# Tuning a minibinder against a YlbF family regulator

The target is a YlbF family regulator from Alkalispirochaeta.

Target sequence: MTQELQQATEDLARALEQEELVREYQDASREFQENRELLTLRQEYTRLAQALHNKQIDGTLTQEDITGIRSLQSEMQNHPAMKSFLEVREKTVELLSATTHSISQVVGFDFSATAAPPSSCCG

Starting binder: MSLEEALENFAETILEEAREEAEEAAESGEGDEEEAEEEVYFKASENFLEKLSFVYKTLRAEDSFFS

Folding the sequences together gives this model.
Amino acid sequence: MTQELQQATEDLARALEQEELVREYQDASREFQENRELLTLRQEYTRLAQALHNKQIDGTLTQEDITGIRSLQSEMQNHPAMKSFLEVREKTVELLSATTHSISQVVGFDFSATAAPPSSCCG
Amino acid sequence: MSLEEALENFAETILEEAREEAEEAAESGEGDEEEAEEEVYFKASENFLEKLSFVYKTLRAEDSFFS
């Protein structure tokens, strides 16, 4: 790869990092990851969802189990850091998708490999 | 440099490099011109991902959480 192409890539990356939306996303991501209350709720939700999945398979799932996970889900959904993070994340994904789509249209090659995961079944 | 200008410059640079590689393939007679172009596009996409790895790594880690 030539030096000109490497420089153009770095310029594009720098321009994206300077976008206000990308900076907002980085801040929201940090707050989401570092929020102790939300981290605790996320960990509890993950463990409970896994346990309830196992109970569904075993046929031992109860109404109390369902009520418990609904309450936890409501707590997470109402958390301001969760709402803020998801909103900015969605817009950031749209920006990156638009960027890769524009490049793909010009060159005729699919640059969206990072925005759309490859098929996991056939590798 | 604005995002629009950087994007246009990146795309033009890729096209220029791809044309040069296709011309070399045609002269050597060893490769398909389209394959030579696609190699440039593929390498450019990999380098692009590497330069923005912190943004894409964050998005991919969060997809794992939401999946």
């Amino acid at each position: 790869m030539t030096q000109e192409l490497q420089q153009a890539t770095e310029d594009l990356a720098r321009a994206l990092e300077q976008e206000e939306l990308v900076r907002e996303y980085q801040d929201a991501s940090r707050e989401f990851q570092e929020n102790r209350e939300l981290l605790t709720l996320r960990q509890e939700y993950t463990r409970l969802a896994q346990a309830l999945h196992n109970k569904q398979i075993d046929g031992t799932l109860t109404q109390e189990d369902i009520t418990g996970i609904r309450s936890l889900q409501s707590e997470m959904q109402n958390h301001p850091a969760m709402k803020s993070f998801l909103e900015v994340r969605e817009k950031t994904v749209e920006l990156l998708s638009a960027t890769t789509h524009s490049i793909s249209q010009v060159v005729g090659f699919d640059f969206s490999a990072t925005a759309a995961p490859p098929s996991s079944c056939c590798g | 440099m604005s995002l629009e200008e950087a994007l246009e410059n990146f795309a033009e640079t890729i096209l220029e490099e791809a044309r040069e590689e296709a011309e070399e393939a045609a002269e050597s007679g060893e490769g398909d011109e389209e394959e030579a172009e696609e190699e440039v596009y593929f390498k450019a996409s990999e380098n692009f991902l590497e330069k923005l790895s912190f943004v894409y790594k964050t998005l991919r880690a969060e997809d794992s959480f939401f999946s």

Every structure and outcome here is a computed prediction, untested by experiment.

## 1. F10I+E17D+K51Q

Does F10I+E17D+K51Q make a better or a worse binder?

Prediction: A worse one. In binder helix 1, isoleucine loses F10's reach to target L5 and F111. The shorter D17 gives up a hydrogen bond to target T2 and sits near the like-charged E4. In helix 2, neutral Q51 drops the salt bridge to target E10. Any of these could contribute.

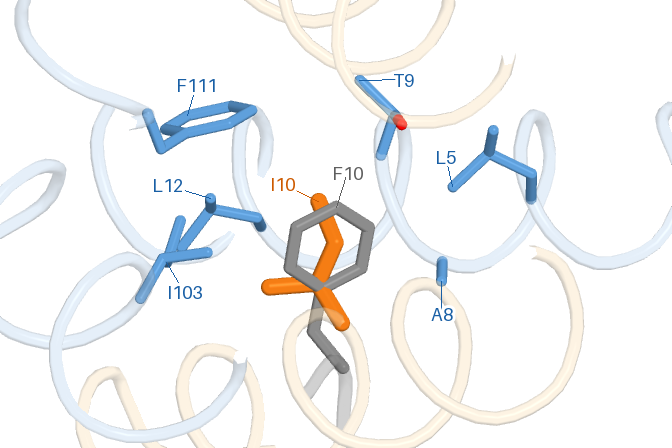
F10I beside target L5, L12, I103 and F111, with the old side chain gray, the new orange and target residues blue. Throughout, dashed lines are the polar contacts of just the one model drawn; the text follows the consensus of the predictions, so the two can differ.

## 2. L59A+E62K

Consider L59A+E62K. Does it raise, lower or preserve binding?

Prediction: It roughly preserves it. Alanine in binder helix 3 trades packing against target Y25 and R89 for a backbone hydrogen bond to Y25. Loop residue 62 loses its hydrogen bonds and its salt bridge to target R89, which suggests these are dispensable. The baseline stays.

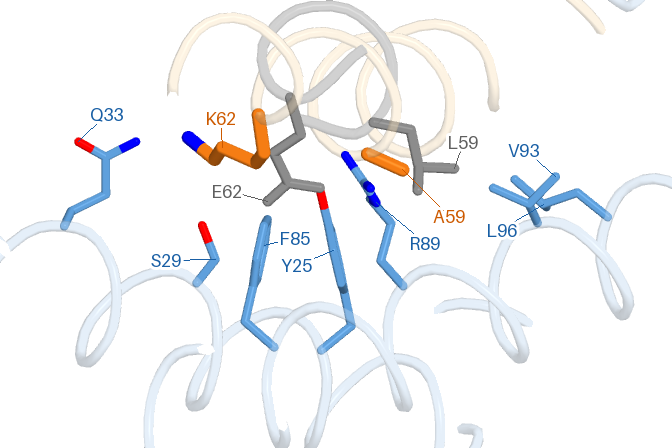
L59A and E62K near target Y25, S29, F85 and R89.

## 3. L3I+F10V

Would L3I+F10V disrupt binding?

Prediction: Yes, severely, leaving no reliable bound structure. In the baseline's helix 1, L3 rests on target A15, L16 and E19, while F10 lies among hydrophobic residues. Both replacements branch close to the backbone, which suits helices less, and valine probably underfills F10's space.

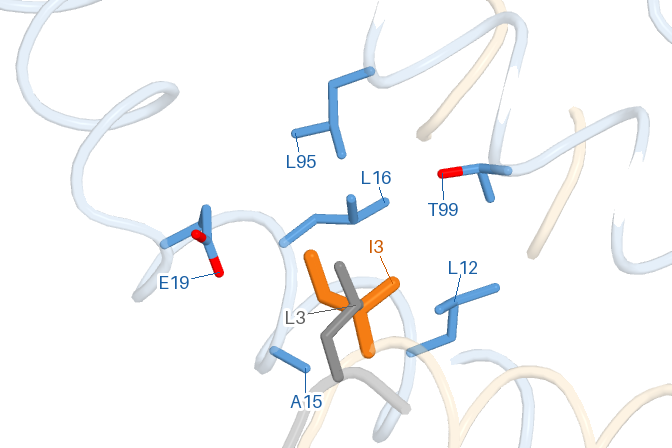
L3I near target A15, L16 and E19.

## 4. K43E+F54I

Is the binder better or worse with K43E+F54I?

Prediction: Neither; it stays comparable. Position 43 in helix 2 only grazes target M1 with either charge. In helix 3, F54 rests on target Q26, which isoleucine merely brushes. Both positions seem peripheral, and the baseline stands.

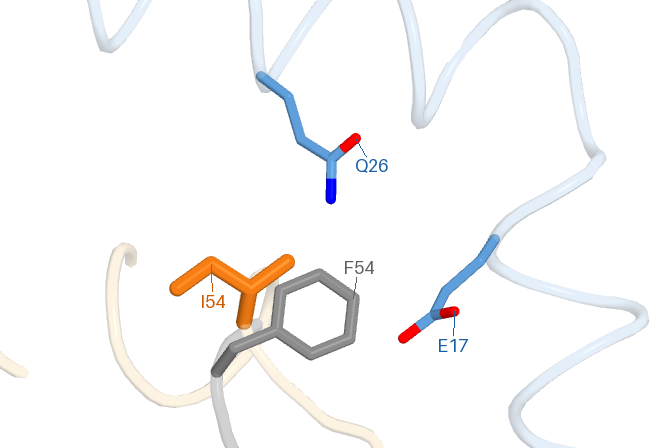
F54I beside target E17 and Q26.

## 5. L3E+N47D+F66D

Does L3E+N47D+F66D raise, lower or preserve binding?

Prediction: It lowers it sharply, and the binder cannot be placed with confidence. Negative charges replace L3, next to target E19; helix 2's N47, which hydrogen-bonds to target T9; and F66 in the tail, which lies on target M82, F85 and L86. Charging two hydrophobic contacts is plausibly costly.

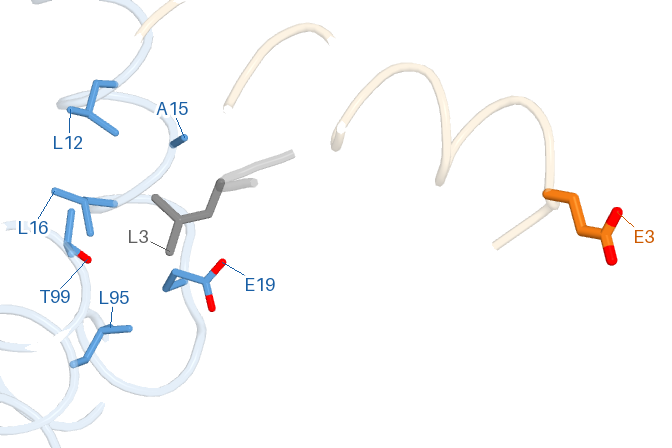
L3E laid onto the earlier pose, near target A15, L16 and E19.

## 6. E38V+A44Y

Would E38V+A44Y interfere with binding?

Prediction: Yes, badly; no dependable complex emerges. Both sit in binder helix 2. E38 has no consistent target partner, while A44 lies just within reach of target M1, L5 and F111. Tyrosine may be too bulky there, though it is never tried alone.

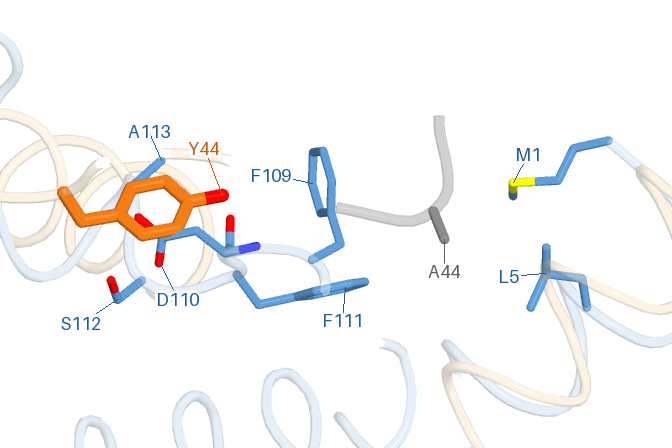
A44Y laid onto the earlier pose, near target M1, L5 and F111.

## 7. L7F+N9F

Does L7F+N9F yield a better or a worse binder?

Prediction: A worse one. In helix 1, F7 keeps target S102 and I103 but loses T99, while F9 settles against target A8, which asparagine only skimmed. Farther away, binder E62 releases target Y25. The contacts offer no clear cause.

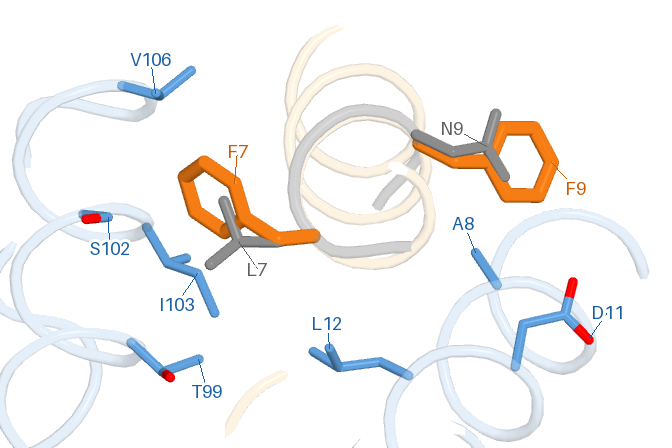
L7F and N9F near target A8, T99, S102 and I103.

## 8. F10P+I14A+L49Q

Consider F10P+I14A+L49Q. Does binding rise, fall or hold?

Prediction: It falls steeply, with no credible bound arrangement. Proline removes F10's ring and probably distorts helix 1, while alanine strips away the bulk I14 sets against target V107 and F111. Glutamine replaces a helix 2 leucine that touched target T114.

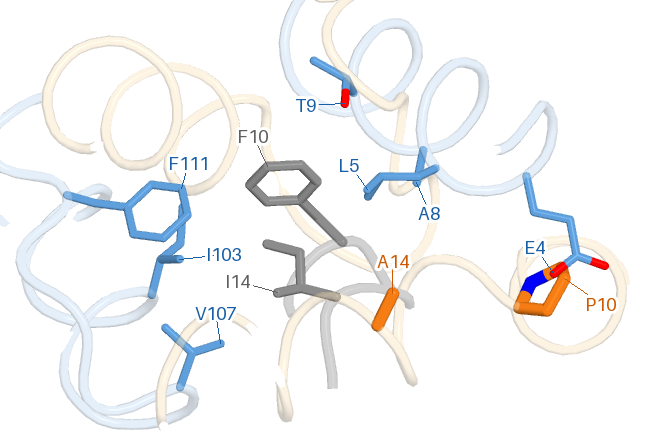
F10P and I14A laid onto the earlier pose, near target L5, I103, V107 and F111.

## 9. S45R+K51R

Would S45R+K51R disrupt binding?

Prediction: No, it enhances binding. In helix 2, S45 touched only target F111; arginine also lies against F109 and hydrogen-bonds to the D110 backbone. R51 keeps the salt bridge to target E10 and adds one to E17, despite the nearby positive R14. Arginine's length and multiple hydrogen-bond donors seem to suit both sites. This becomes the baseline.

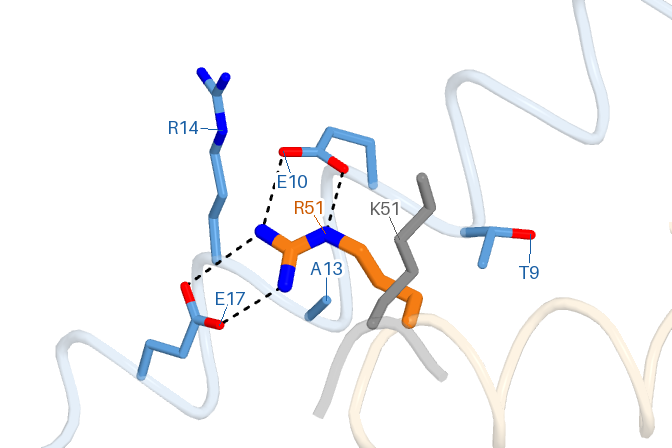
K51R among target E10, A13, R14 and E17.

## 10. A6S+F48L+L59I

Does A6S+F48L+L59I leave the binder better or worse?

Prediction: Neither; it is about the same. S6 in helix 1 still meets target L12. L48 in helix 2 keeps target T9 and L12 but loses L16 and I103, and I59 in helix 3 loosens from target Y25 and V93. These modest changes appear tolerated but are not carried forward.

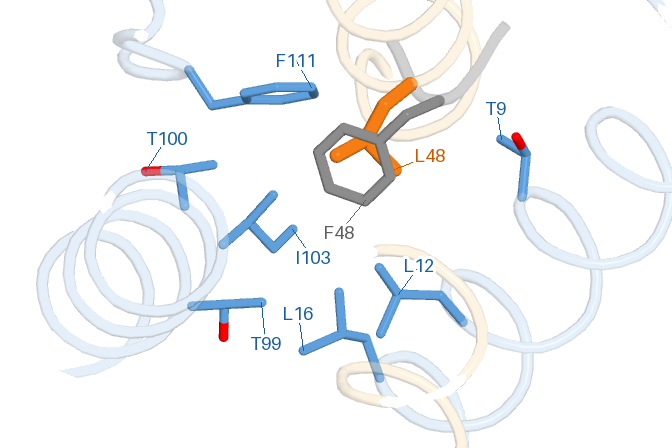
F48L near target T9, L12, L16 and I103.

## 11. F10A+T13W+R45E

What does F10A+T13W+R45E do to binding?

Prediction: It lowers it greatly. A10 retains only target A8 and L12. Nearby W13 adds contact with A8, apparently too little to replace the missing ring. E45 loses target F109 and swaps its backbone partner from D110 to A113, while binder R51 loses its bridge to target E17.

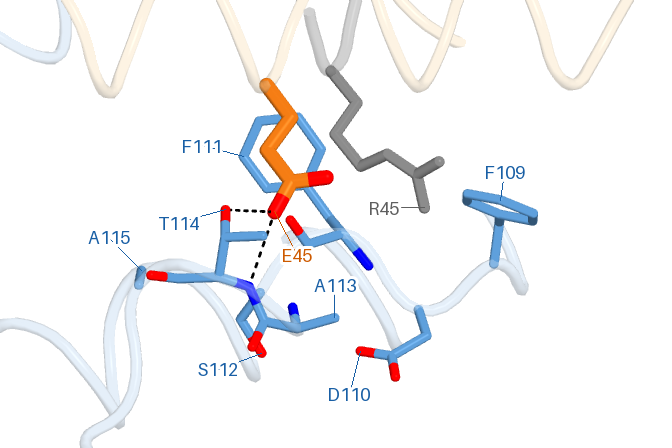
R45E beside target F109, D110, F111 and A113.

## 12. L52F+F66E

Would L52F+F66E disturb binding?

Prediction: Yes, it weakens binding. F52, in the loop after helix 2, keeps target A13 and L16 and adds L96. However, E66 leaves target M82, and binder D63 loses its salt bridge to target R89. A charged residue may suit this part of the tail poorly.

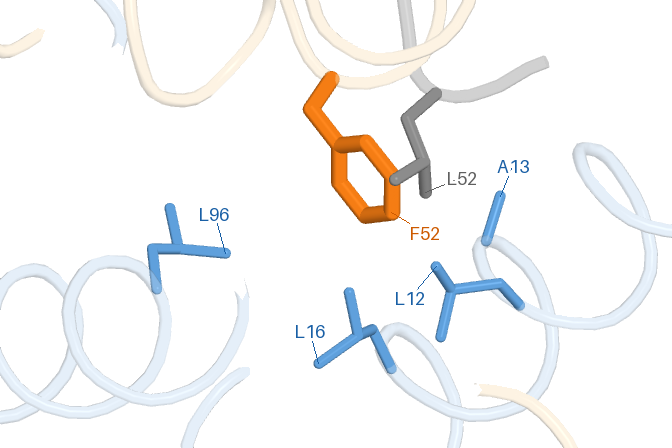
L52F near target A13, L16 and L96.

## 13. A6V+L15Y+E62Y

Is A6V+L15Y+E62Y a change for better or worse?

Prediction: For worse. In helix 1, V6 adds target D11 and A15, while Y15 loses leucine's close fit to target V107. Y62 trades hydrogen bonds to target Y25, S29 and Q33 for more packing. Since design 2 tolerates losing E62's bonds, the larger side chains are the likelier problem.

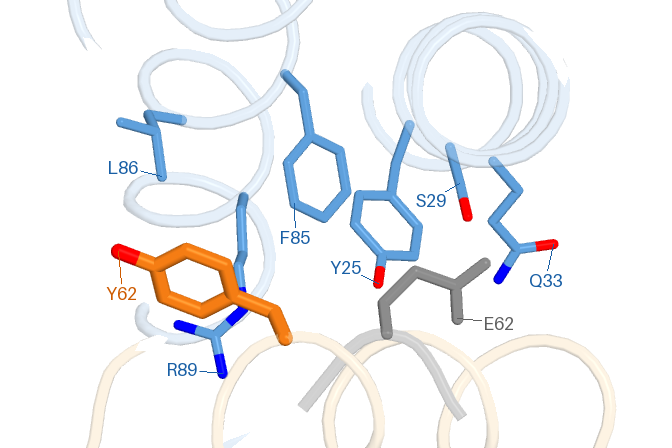
E62Y near target Y25, S29, Q33, F85, L86 and R89.

## 14. L7I+L49Q+F65P

Consider L7I+L49Q+F65P. Does it raise, lower or preserve binding?

Prediction: It raises it. I7 keeps only target T99, Q49 leaves target A113 to skim P117 and P118, and P65 in the tail holds target F32 and M82 without R42. These thinner contacts do not explain the gain, but a subtle reseating might: binder N47 regains its hydrogen bond to target T9, and binder F48 reaches target T100 and F111. All three substitutions enter the baseline, suggesting L49Q was not design 8's main problem.

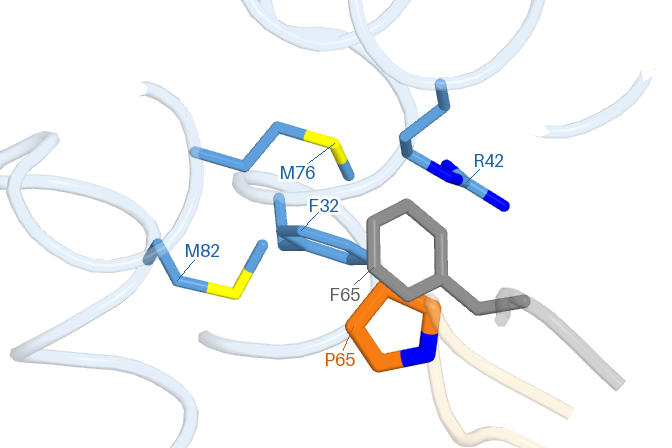
F65P near target F32, R42 and M82.

## 15. E12L+Y41E+Q49N

Would E12L+Y41E+Q49N disrupt binding?

Prediction: Yes, severely. Position 12 in helix 1 gains a contact with target V106, and N49 stays marginal. In helix 2, Y41 covered target V107 and F109, but glutamate keeps only F109. Binder I14, L15 and F42 also lose hydrophobic contacts nearby.

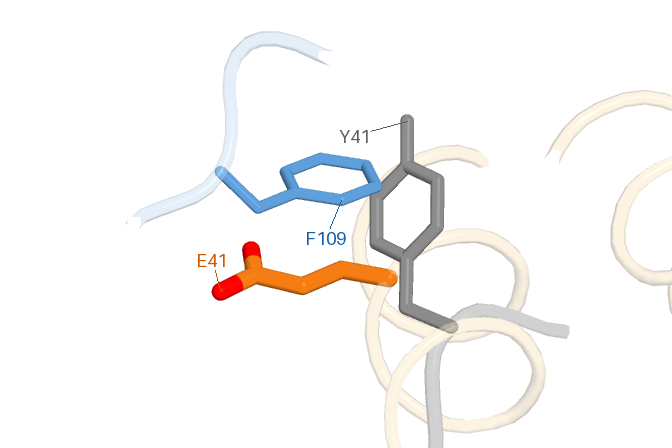
Y41E beside target F109, with the old binder laid onto the new pose.

## 16. D32T+Y41E

Does D32T+Y41E make a better or a worse binder?

Prediction: A much worse one. Binder loop position 32 has no lasting target contact either way. E41 again loses target V107, and the binder shifts, pulling its F10 and I14 off target F111. As the substitution shared with design 15, Y41E is the likely cause, putting a charge on a hydrophobic patch.

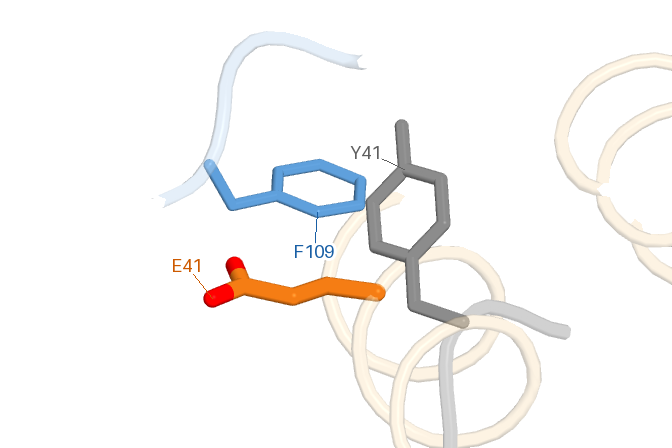
Y41E and target F109, with the old binder overlaid on the new pose.

## The best design

Design 14 is the best overall, carrying L7I+S45R+L49Q+K51R+F65P. It is predicted to bind far better than the start, with a confidently modelled interface.

Final binder: MSLEEAIENFAETILEEAREEAEEAAESGEGDEEEAEEEVYFKARENFQERLSFVYKTLRAEDSPFS

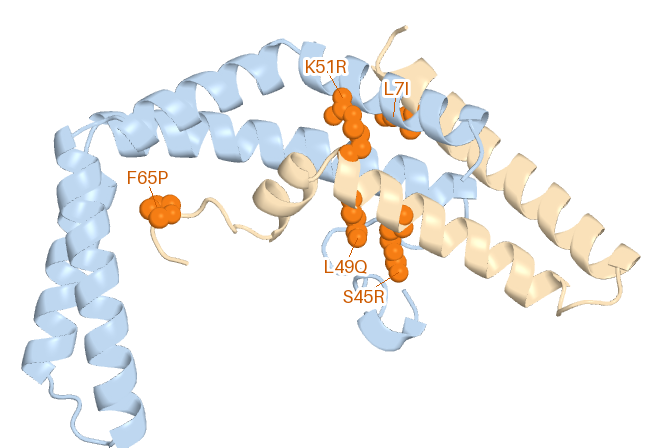
The final complex, with the target pale blue, the binder pale orange and changed side chains as orange spheres.

## What this target wants

The predictions favor a hydrophobic core built on binder F10, I14 and Y41, covering target L5, L12, I103, V107, F109 and F111. Aromatic rings look best at 10 and 41, with leucines at 3 and 15 alongside. Because substitutions always come in groups, these assignments are inferences.

Around that core, the predictions favor arginine at binder 45, reaching the target backbone at D110, and at 51, pairing with target E10 and E17. The combination of I7, Q49 and P65 also fares well. Binder positions 43, 54 and 59 look forgiving, and 48 accepts leucine.

The models argue against shrinking binder F10, against acidic residues at 3, 41, 45 or 66, and, more tentatively, against bulk at 44. Adding large hydrophobic side chains elsewhere brings no predicted gain in these designs.